# Side-chain swaps in a minibinder against a bacterial inclusion body protein

The target is a bacterial inclusion body protein: MMSKTINVHVTIDTIALAKAYSNPSKDFNNPTGIGHNFSYMIATSNTISGSGTGDLNFSAQVGDTVRFFGNSASNNFEDAILLYGIDRFGGVEVFSPFMSLTFTKNGVSPSNQNVLPAHIGSQQFWFYQSSVIIAGTENYKVVFAFYKRDENGNPILFGYFQWDPTITVTG

The starting minibinder has 77 residues: MTEEEKRELVILILSLMIESMEAFVKENGDSVRVKSDSEQAIQSLLDSFKPLKIKDFPVTGKSFISFLKDVRDQVKQ

Predicted starting complex, target first:
Amino acid sequence: MMSKTINVHVTIDTIALAKAYSNPSKDFNNPTGIGHNFSYMIATSNTISGSGTGDLNFSAQVGDTVRFFGNSASNNFEDAILLYGIDRFGGVEVFSPFMSLTFTKNGVSPSNQNVLPAHIGSQQFWFYQSSVIIAGTENYKVVFAFYKRDENGNPILFGYFQWDPTITVTG
Amino acid sequence: MTEEEKRELVILILSLMIESMEAFVKENGDSVRVKSDSEQAIQSLLDSFKPLKIKDFPVTGKSFISFLKDVRDQVKQ
Repeated sequence: MMSKTINVHVTIDTIALAKAYSNPSKDFNNPTGIGHNFSYMIATSNTISGSGTGDLNFSAQVGDTVRFFGNSASNNFEDAILLYGIDRFGGVEVFSPFMSLTFTKNGVSPSNQNVLPAHIGSQQFWFYQSSVIIAGTENYKVVFAFYKRDENGNPILFGYFQWDPTITVTG
Repeated sequence: MTEEEKRELVILILSLMIESMEAFVKENGDSVRVKSDSEQAIQSLLDSFKPLKIKDFPVTGKSFISFLKDVRDQVKQ
């Protein structure tokens, strides 16, 4: 049986988040807990419910791969976020430990003159990856760093945040 | 859960991680880098077992696969 990969994209509404939490933690070991209404997750075609929300239910089989990618709503162009952990804190061990991977391969970007034809060239990608161990519902803590741009355009740490999605894998 | 059931679960988890990384390397090549924060995640998986000998945490896909296989072998003993 061929395993499949489920890619989960996490989008953070950094403008709303910064308005709601003006003095977040600067200690990555103690991120500021937030509500679920600032995080928007979509998966590939396997989503059962919760698409575009801070909680997600998708179908998968034991041995399937799951990946988590995270960006701000501006694709980190303005405010930027960086996922730095996906940790279980209760329930069934649905996923193996999440491994952070980086990989360089040809990506797609606009050409010099026009958007098309595309420029195909080396890009670095990174994500968290895990394997599905068993179907079930589990509470995970997803932690991220949030950077704002200073007057010179350089990213400066604003703070560390976490939310605790309920993630359900239906077999 | 008995100690034997815990051992079997950890072996299963490691086997699935190995299969996933093998598939990744087959499809994408060995230039993938495994970040060092992953070492702590693996140690946490193994907390209920005797300390394992881990010299250097690997940074490439193939070296990480070999590392996981060595860890699995140690857990099986």

All structures here, and the effect of every swap, are computed predictions rather than measurements.

1. The first variant makes the binder swaps I13W and N28W, and computed binding goes down. In helix 1, Ile13 lies against target Ser96 and Ile133, and Asn28 against target Phe103. With both tryptophans the binder has no reliable placement, perhaps because one or both rings are too bulky. The starting design remains the reference, the best design so far.

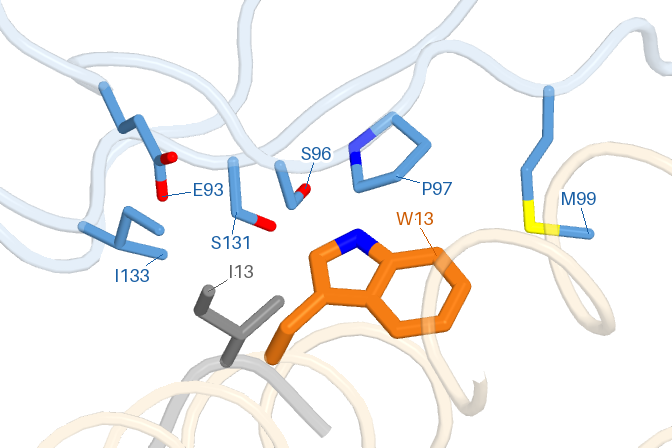
I13W near target Ser96 and Ile133, with the old side chain gray, the new one orange and target residues blue. Throughout, dashed lines are the polar contacts of just the one model drawn; the text counts only contacts that most of the models share.

2. L45F, in helix 2, is predicted to be tolerated, with no real change. Leucine and phenylalanine both rest on target Pro97, so the ring appears to add little here. The reference keeps Leu45.

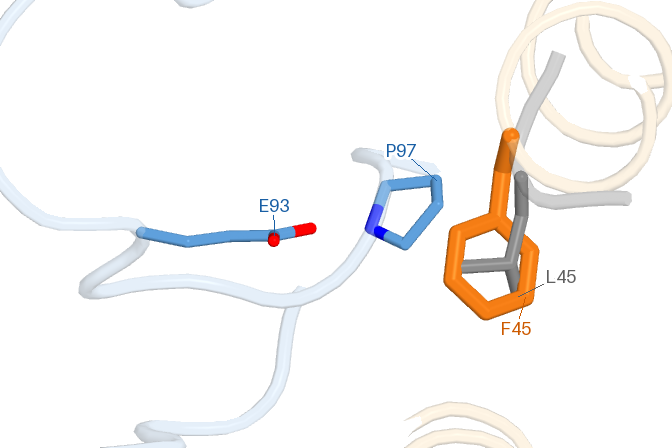
L45F beside target Glu93 and Pro97.

3. K35L gives a predicted gain and becomes the reference. In the loop after helix 1, either residue makes a backbone-to-backbone hydrogen bond with target Ser100 and lies across Ser100 and Thr102. Since the partners are unchanged, leucine may simply cover this stretch of strand better than a flexible, charged lysine.

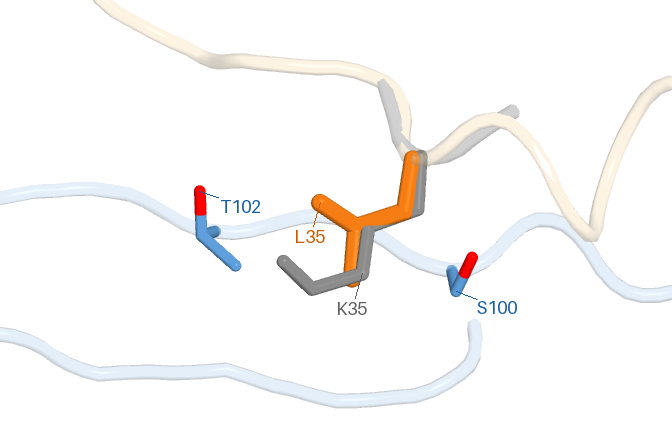
K35L beside target Ser100 and Thr102.

4. With M17F and L35V, computed binding falls sharply. In the reference, Met17 reaches from helix 1 to target Ser96 and Met99, while Leu35 covers target Ser100 and Thr102. The variant cannot be positioned with confidence. A rigid ring may fit poorly where methionine bends, or valine may be too short.

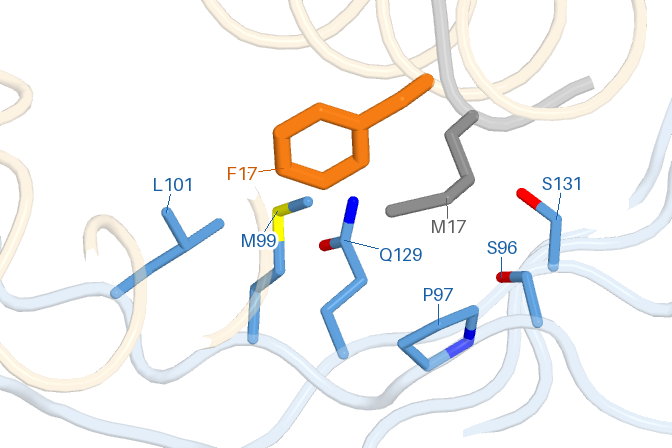
M17F among target Ser96, Pro97 and Met99.

5. The loop swaps S31N and V32E bring a large predicted loss. Ser31 only grazes the target, whereas Val32 sits against target Leu101 and Phe103. No convincing complex emerges for the variant. A carboxylate on that hydrophobic patch is a plausible cause, though the pair leaves this unproven.

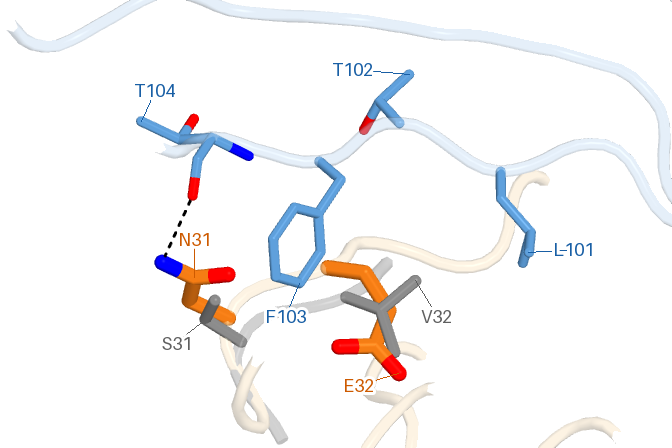
V32E and S31N along target Leu101, Thr102, Phe103 and Thr104.

6. S20T with S38P leaves computed binding about level, and neither is kept. In helix 1, Ser20 hydrogen-bonds to target Thr65 and Gln129; threonine touches both and bonds to target Ser131 instead. In helix 2, proline gives up Ser38's hydrogen bonds to target Ser100 and its contact with Met99. Binder Ile42 also leaves target Met99, while Met17 picks up target Pro97. These changes may offset each other.

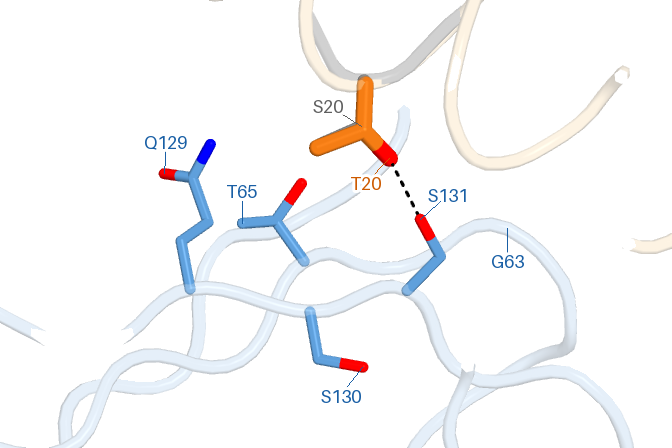
S20T near target Thr65, Gln129 and Ser131.

7. Combining G29R and R33A is expected to hurt. In the loop, Gly29 skims target Phe103, and Arg33 pairs its backbone with that of target Thr102. Alanine could in principle keep that bond, and glycine may allow a turn that arginine resists, but the variant's placement is too uncertain to tell.

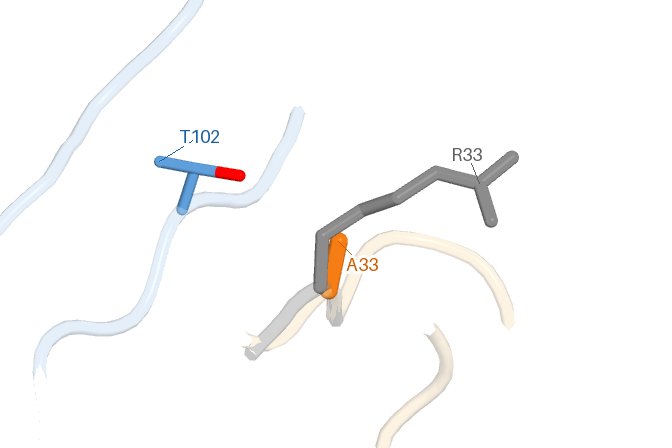
R33A beside target Thr102.

8. I13V plus L35P is predicted to be severely damaging, and no dependable binding mode remains. Valine shortens the side chain facing target Ser96 and Ile133. Proline restricts the backbone and lacks an amide hydrogen, so it could disrupt the loop's pairing with target Ser100, although either swap may contribute.

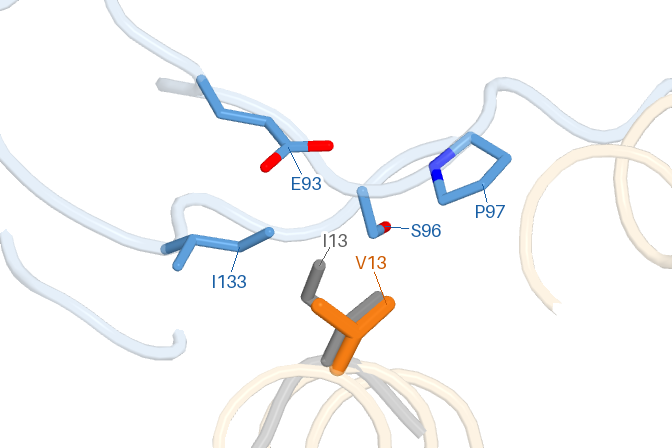
I13V near target Ser96 and Ile133.

9. Computed binding drops with M21V and F64Y. Met21, in helix 1, reaches target Leu101, while the shorter valine meets target Met99 instead. In helix 3, Tyr64 keeps phenylalanine's contact with that same Met99. Binder Ile42 loses it, and Asn28 gains a hydrogen bond to target Lys105. The cost may come from uncovering Leu101 or from bringing a hydroxyl into nonpolar surroundings.

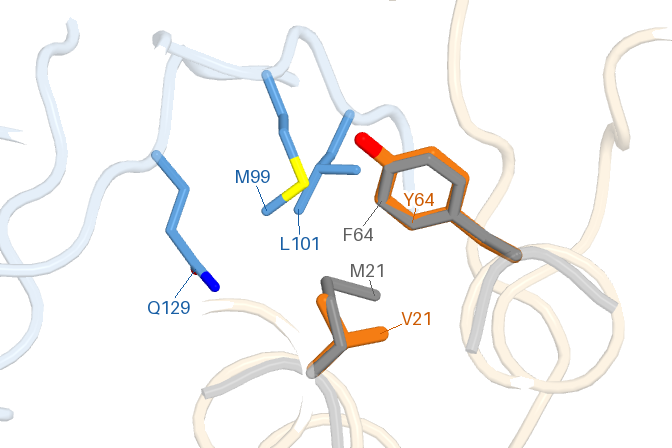
M21V and F64Y near target Met99 and Leu101.

10. I13T together with I42L is predicted to be advantageous, and both join the reference. Thr13 retains the contacts with target Ser96 and Ile133. In helix 2, Leu42 only brushes target Pro97 and Met99, where isoleucine sat against Met99, and binder Met21 loses target Leu101. These thinner contacts do not explain the gain, and neither swap can be credited alone.

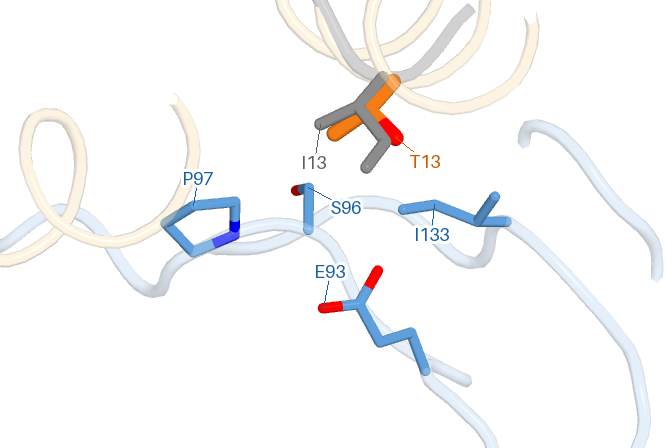
I13T beside target Ser96 and Ile133.

11. L9E and L42Q produce a steep predicted loss. Leu9, in helix 1, lies at the fringe of target Glu93 and Ile133, and glutamate there brings two negative charges close together. Gln42 holds no lasting contact, and binder Met17 and Ser38 both come off target Met99. Repulsion and loosened packing probably share the blame.

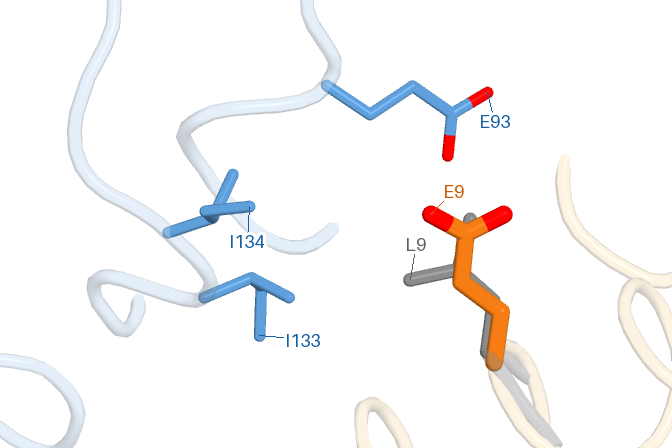
L9E near target Glu93 and Ile133.

12. With F24L and L45F, computed binding goes up, making this variant the reference. In helix 1, Phe24 spans target Arg67, Phe103 and Phe127, while leucine keeps only Phe103. Phe45 now touches target Glu93 as well as Pro97. Elsewhere, binder Leu16 gains target Gly63, Met21 regains target Leu101, and Asn28 bonds to target Lys105, while Ser20 loses target Thr65 and Val32 loses target Leu101. A smaller residue at 24 may let the helix settle differently. L45F alone is neutral in variant 2, but that background differs, so the gain belongs to the pair.

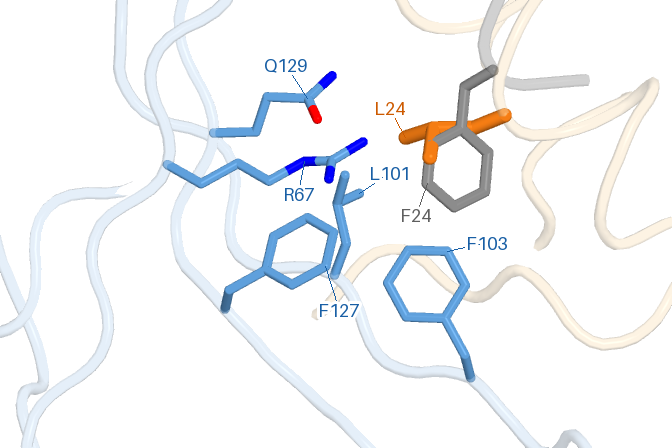
F24L among target Arg67, Phe103 and Phe127.

13. S31H on its own is expected to hurt. In the current reference, Ser31 touches target Thr104 and hydrogen-bonds to its backbone. Histidine keeps the contact but loses the bond, suggesting that the small hydroxyl helps fasten this part of the loop.

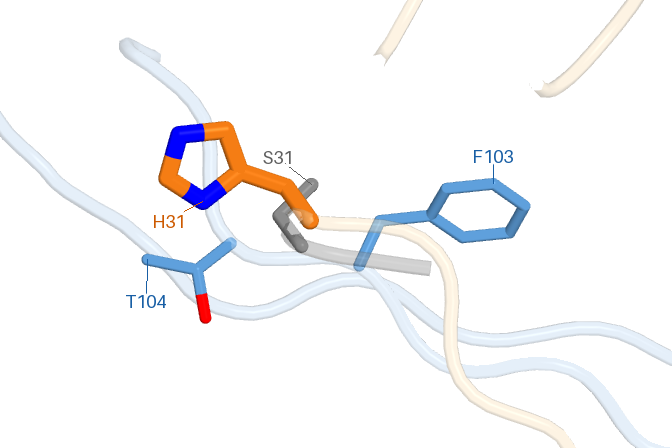
S31H beside target Phe103 and Thr104.

14. V34E sends computed binding far down. Val34 projects from the loop onto target Leu101, whereas glutamate makes only glancing contact with Ser100 and Leu101. This single swap points to a need for nonpolar packing here, since a carboxylate is costly to strip of water beside a leucine.

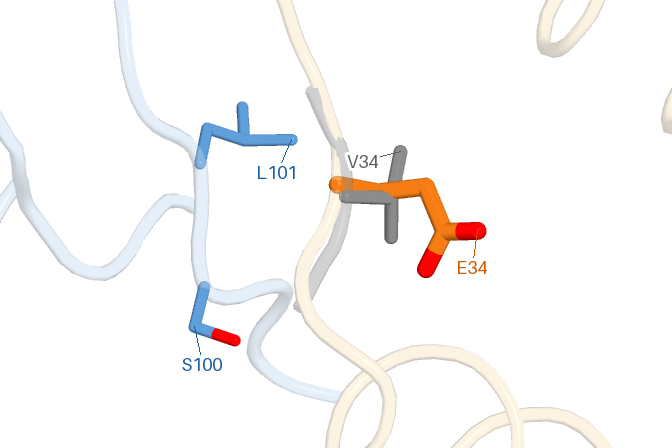
V34E beside target Ser100 and Leu101.

15. L24S is a predicted loss. Serine trades leucine's contact with target Phe103 for a hydrogen bond to target Gln129, and binder Ser20 recovers its bond to target Thr65. These polar contacts apparently cannot replace hydrophobic cover on the ring: position 24 can be smaller than phenylalanine, but seems to need some nonpolar bulk.

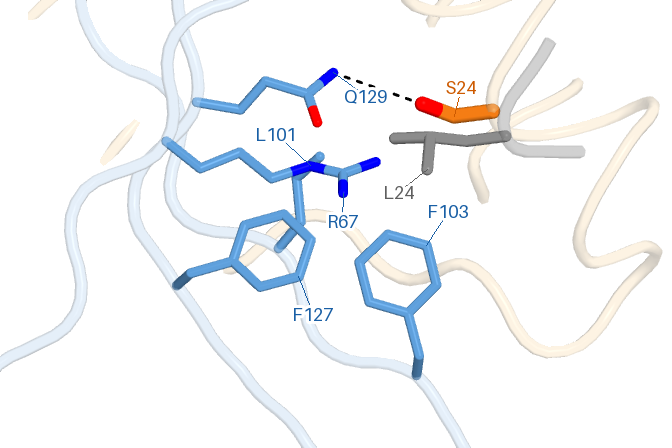
L24S near target Phe103 and Gln129.

16. Pairing N28E with S38R is predicted to be damaging. Glu28 stays on target Phe103 and forms a salt bridge with Lys105, asparagine's hydrogen-bond partner. Arg38 replaces serine's bonds to target Ser100 with bonds to the backbone of target Ile86 and Phe98, adds a salt bridge to Asp87, and lies along Met99, Ser100 and Tyr128. Binder Ser20 regains target Thr65, but Met17 loses target Met99 and Asp37 loses its bond to target Tyr128. The displaced contacts, or the cost of burying charges, may outweigh the new bridges.

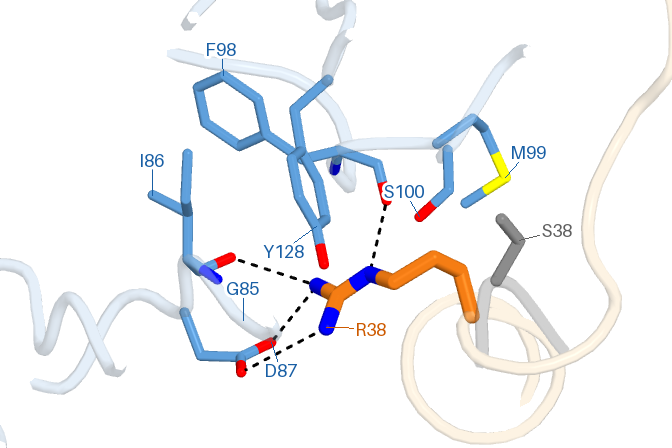
S38R among target Ile86, Asp87, Phe98, Ser100 and Tyr128.

17. M21F makes essentially no difference to computed binding, so the reference stands. Phenylalanine keeps methionine's contact with target Leu101 and adds Met99, while binder Ser20 again bonds to target Thr65. There seems to be room for a ring, but no clear reward.

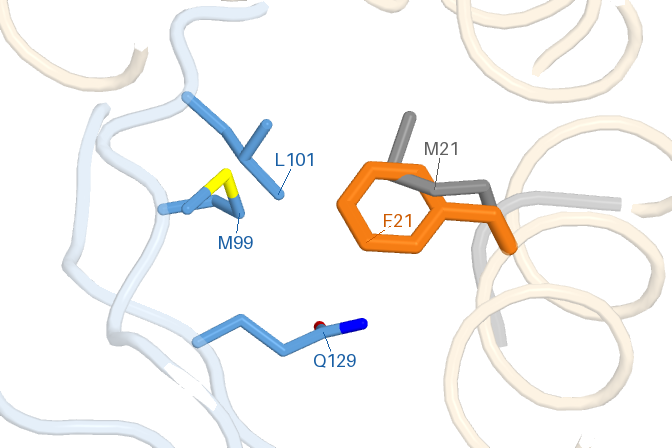
M21F beside target Met99 and Leu101.

The best design overall is variant 12, which carries I13T, F24L, K35L, I42L and L45F and has a confidently modelled interface, with a large predicted gain over the start: MTEEEKRELVILTLSLMIESMEALVKENGDSVRVLSDSEQALQSFLDSFKPLKIKDFPVTGKSFISFLKDVRDQVKQ

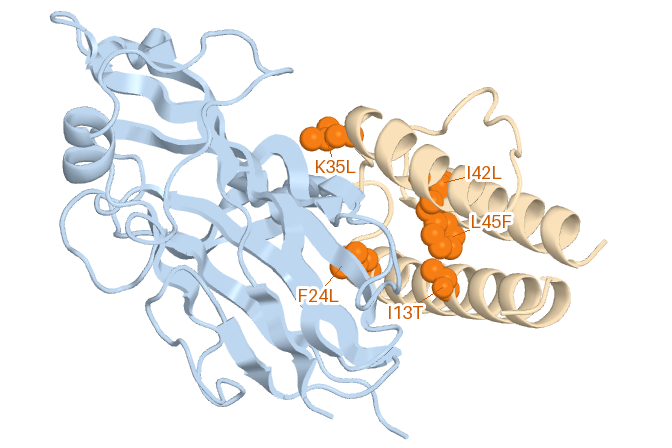
The final complex, with the target pale blue, the binder pale orange and the side chains that differ from the start as orange spheres.

The predictions favor a binder whose loop pairs with the target strand from Ser100 to Thr104. The backbones of binder residues 33 and 35 make that pairing, supported by a small hydrogen-bonding serine at 31, nonpolar valines at 32 and 34, and leucine in preference to lysine at 35. Just beyond the loop, binder Asp37 and Ser38 supply short polar side chains for target Ser100.

Around this, the predictions favor hydrophobic cover for target Met99, Leu101 and Phe103, from binder Met17 and Phe64, methionine or phenylalanine at 21, and leucine at 24. Binder Thr13, Leu16 and Phe45 cover the target loops around Ser96, Pro97 and Ile133, and Asn28 reaches target Lys105.

They disfavor glutamate at binder position 34, serine at 24 and histidine at 31. Paired swaps also suggest, less firmly, avoiding acids at 9 and 32, proline at 35, large rings at 13, 17 and 28, and arginine at 29 and 38. Extra hydrogen bonds or salt bridges bring no assured predicted gain when they displace existing packing.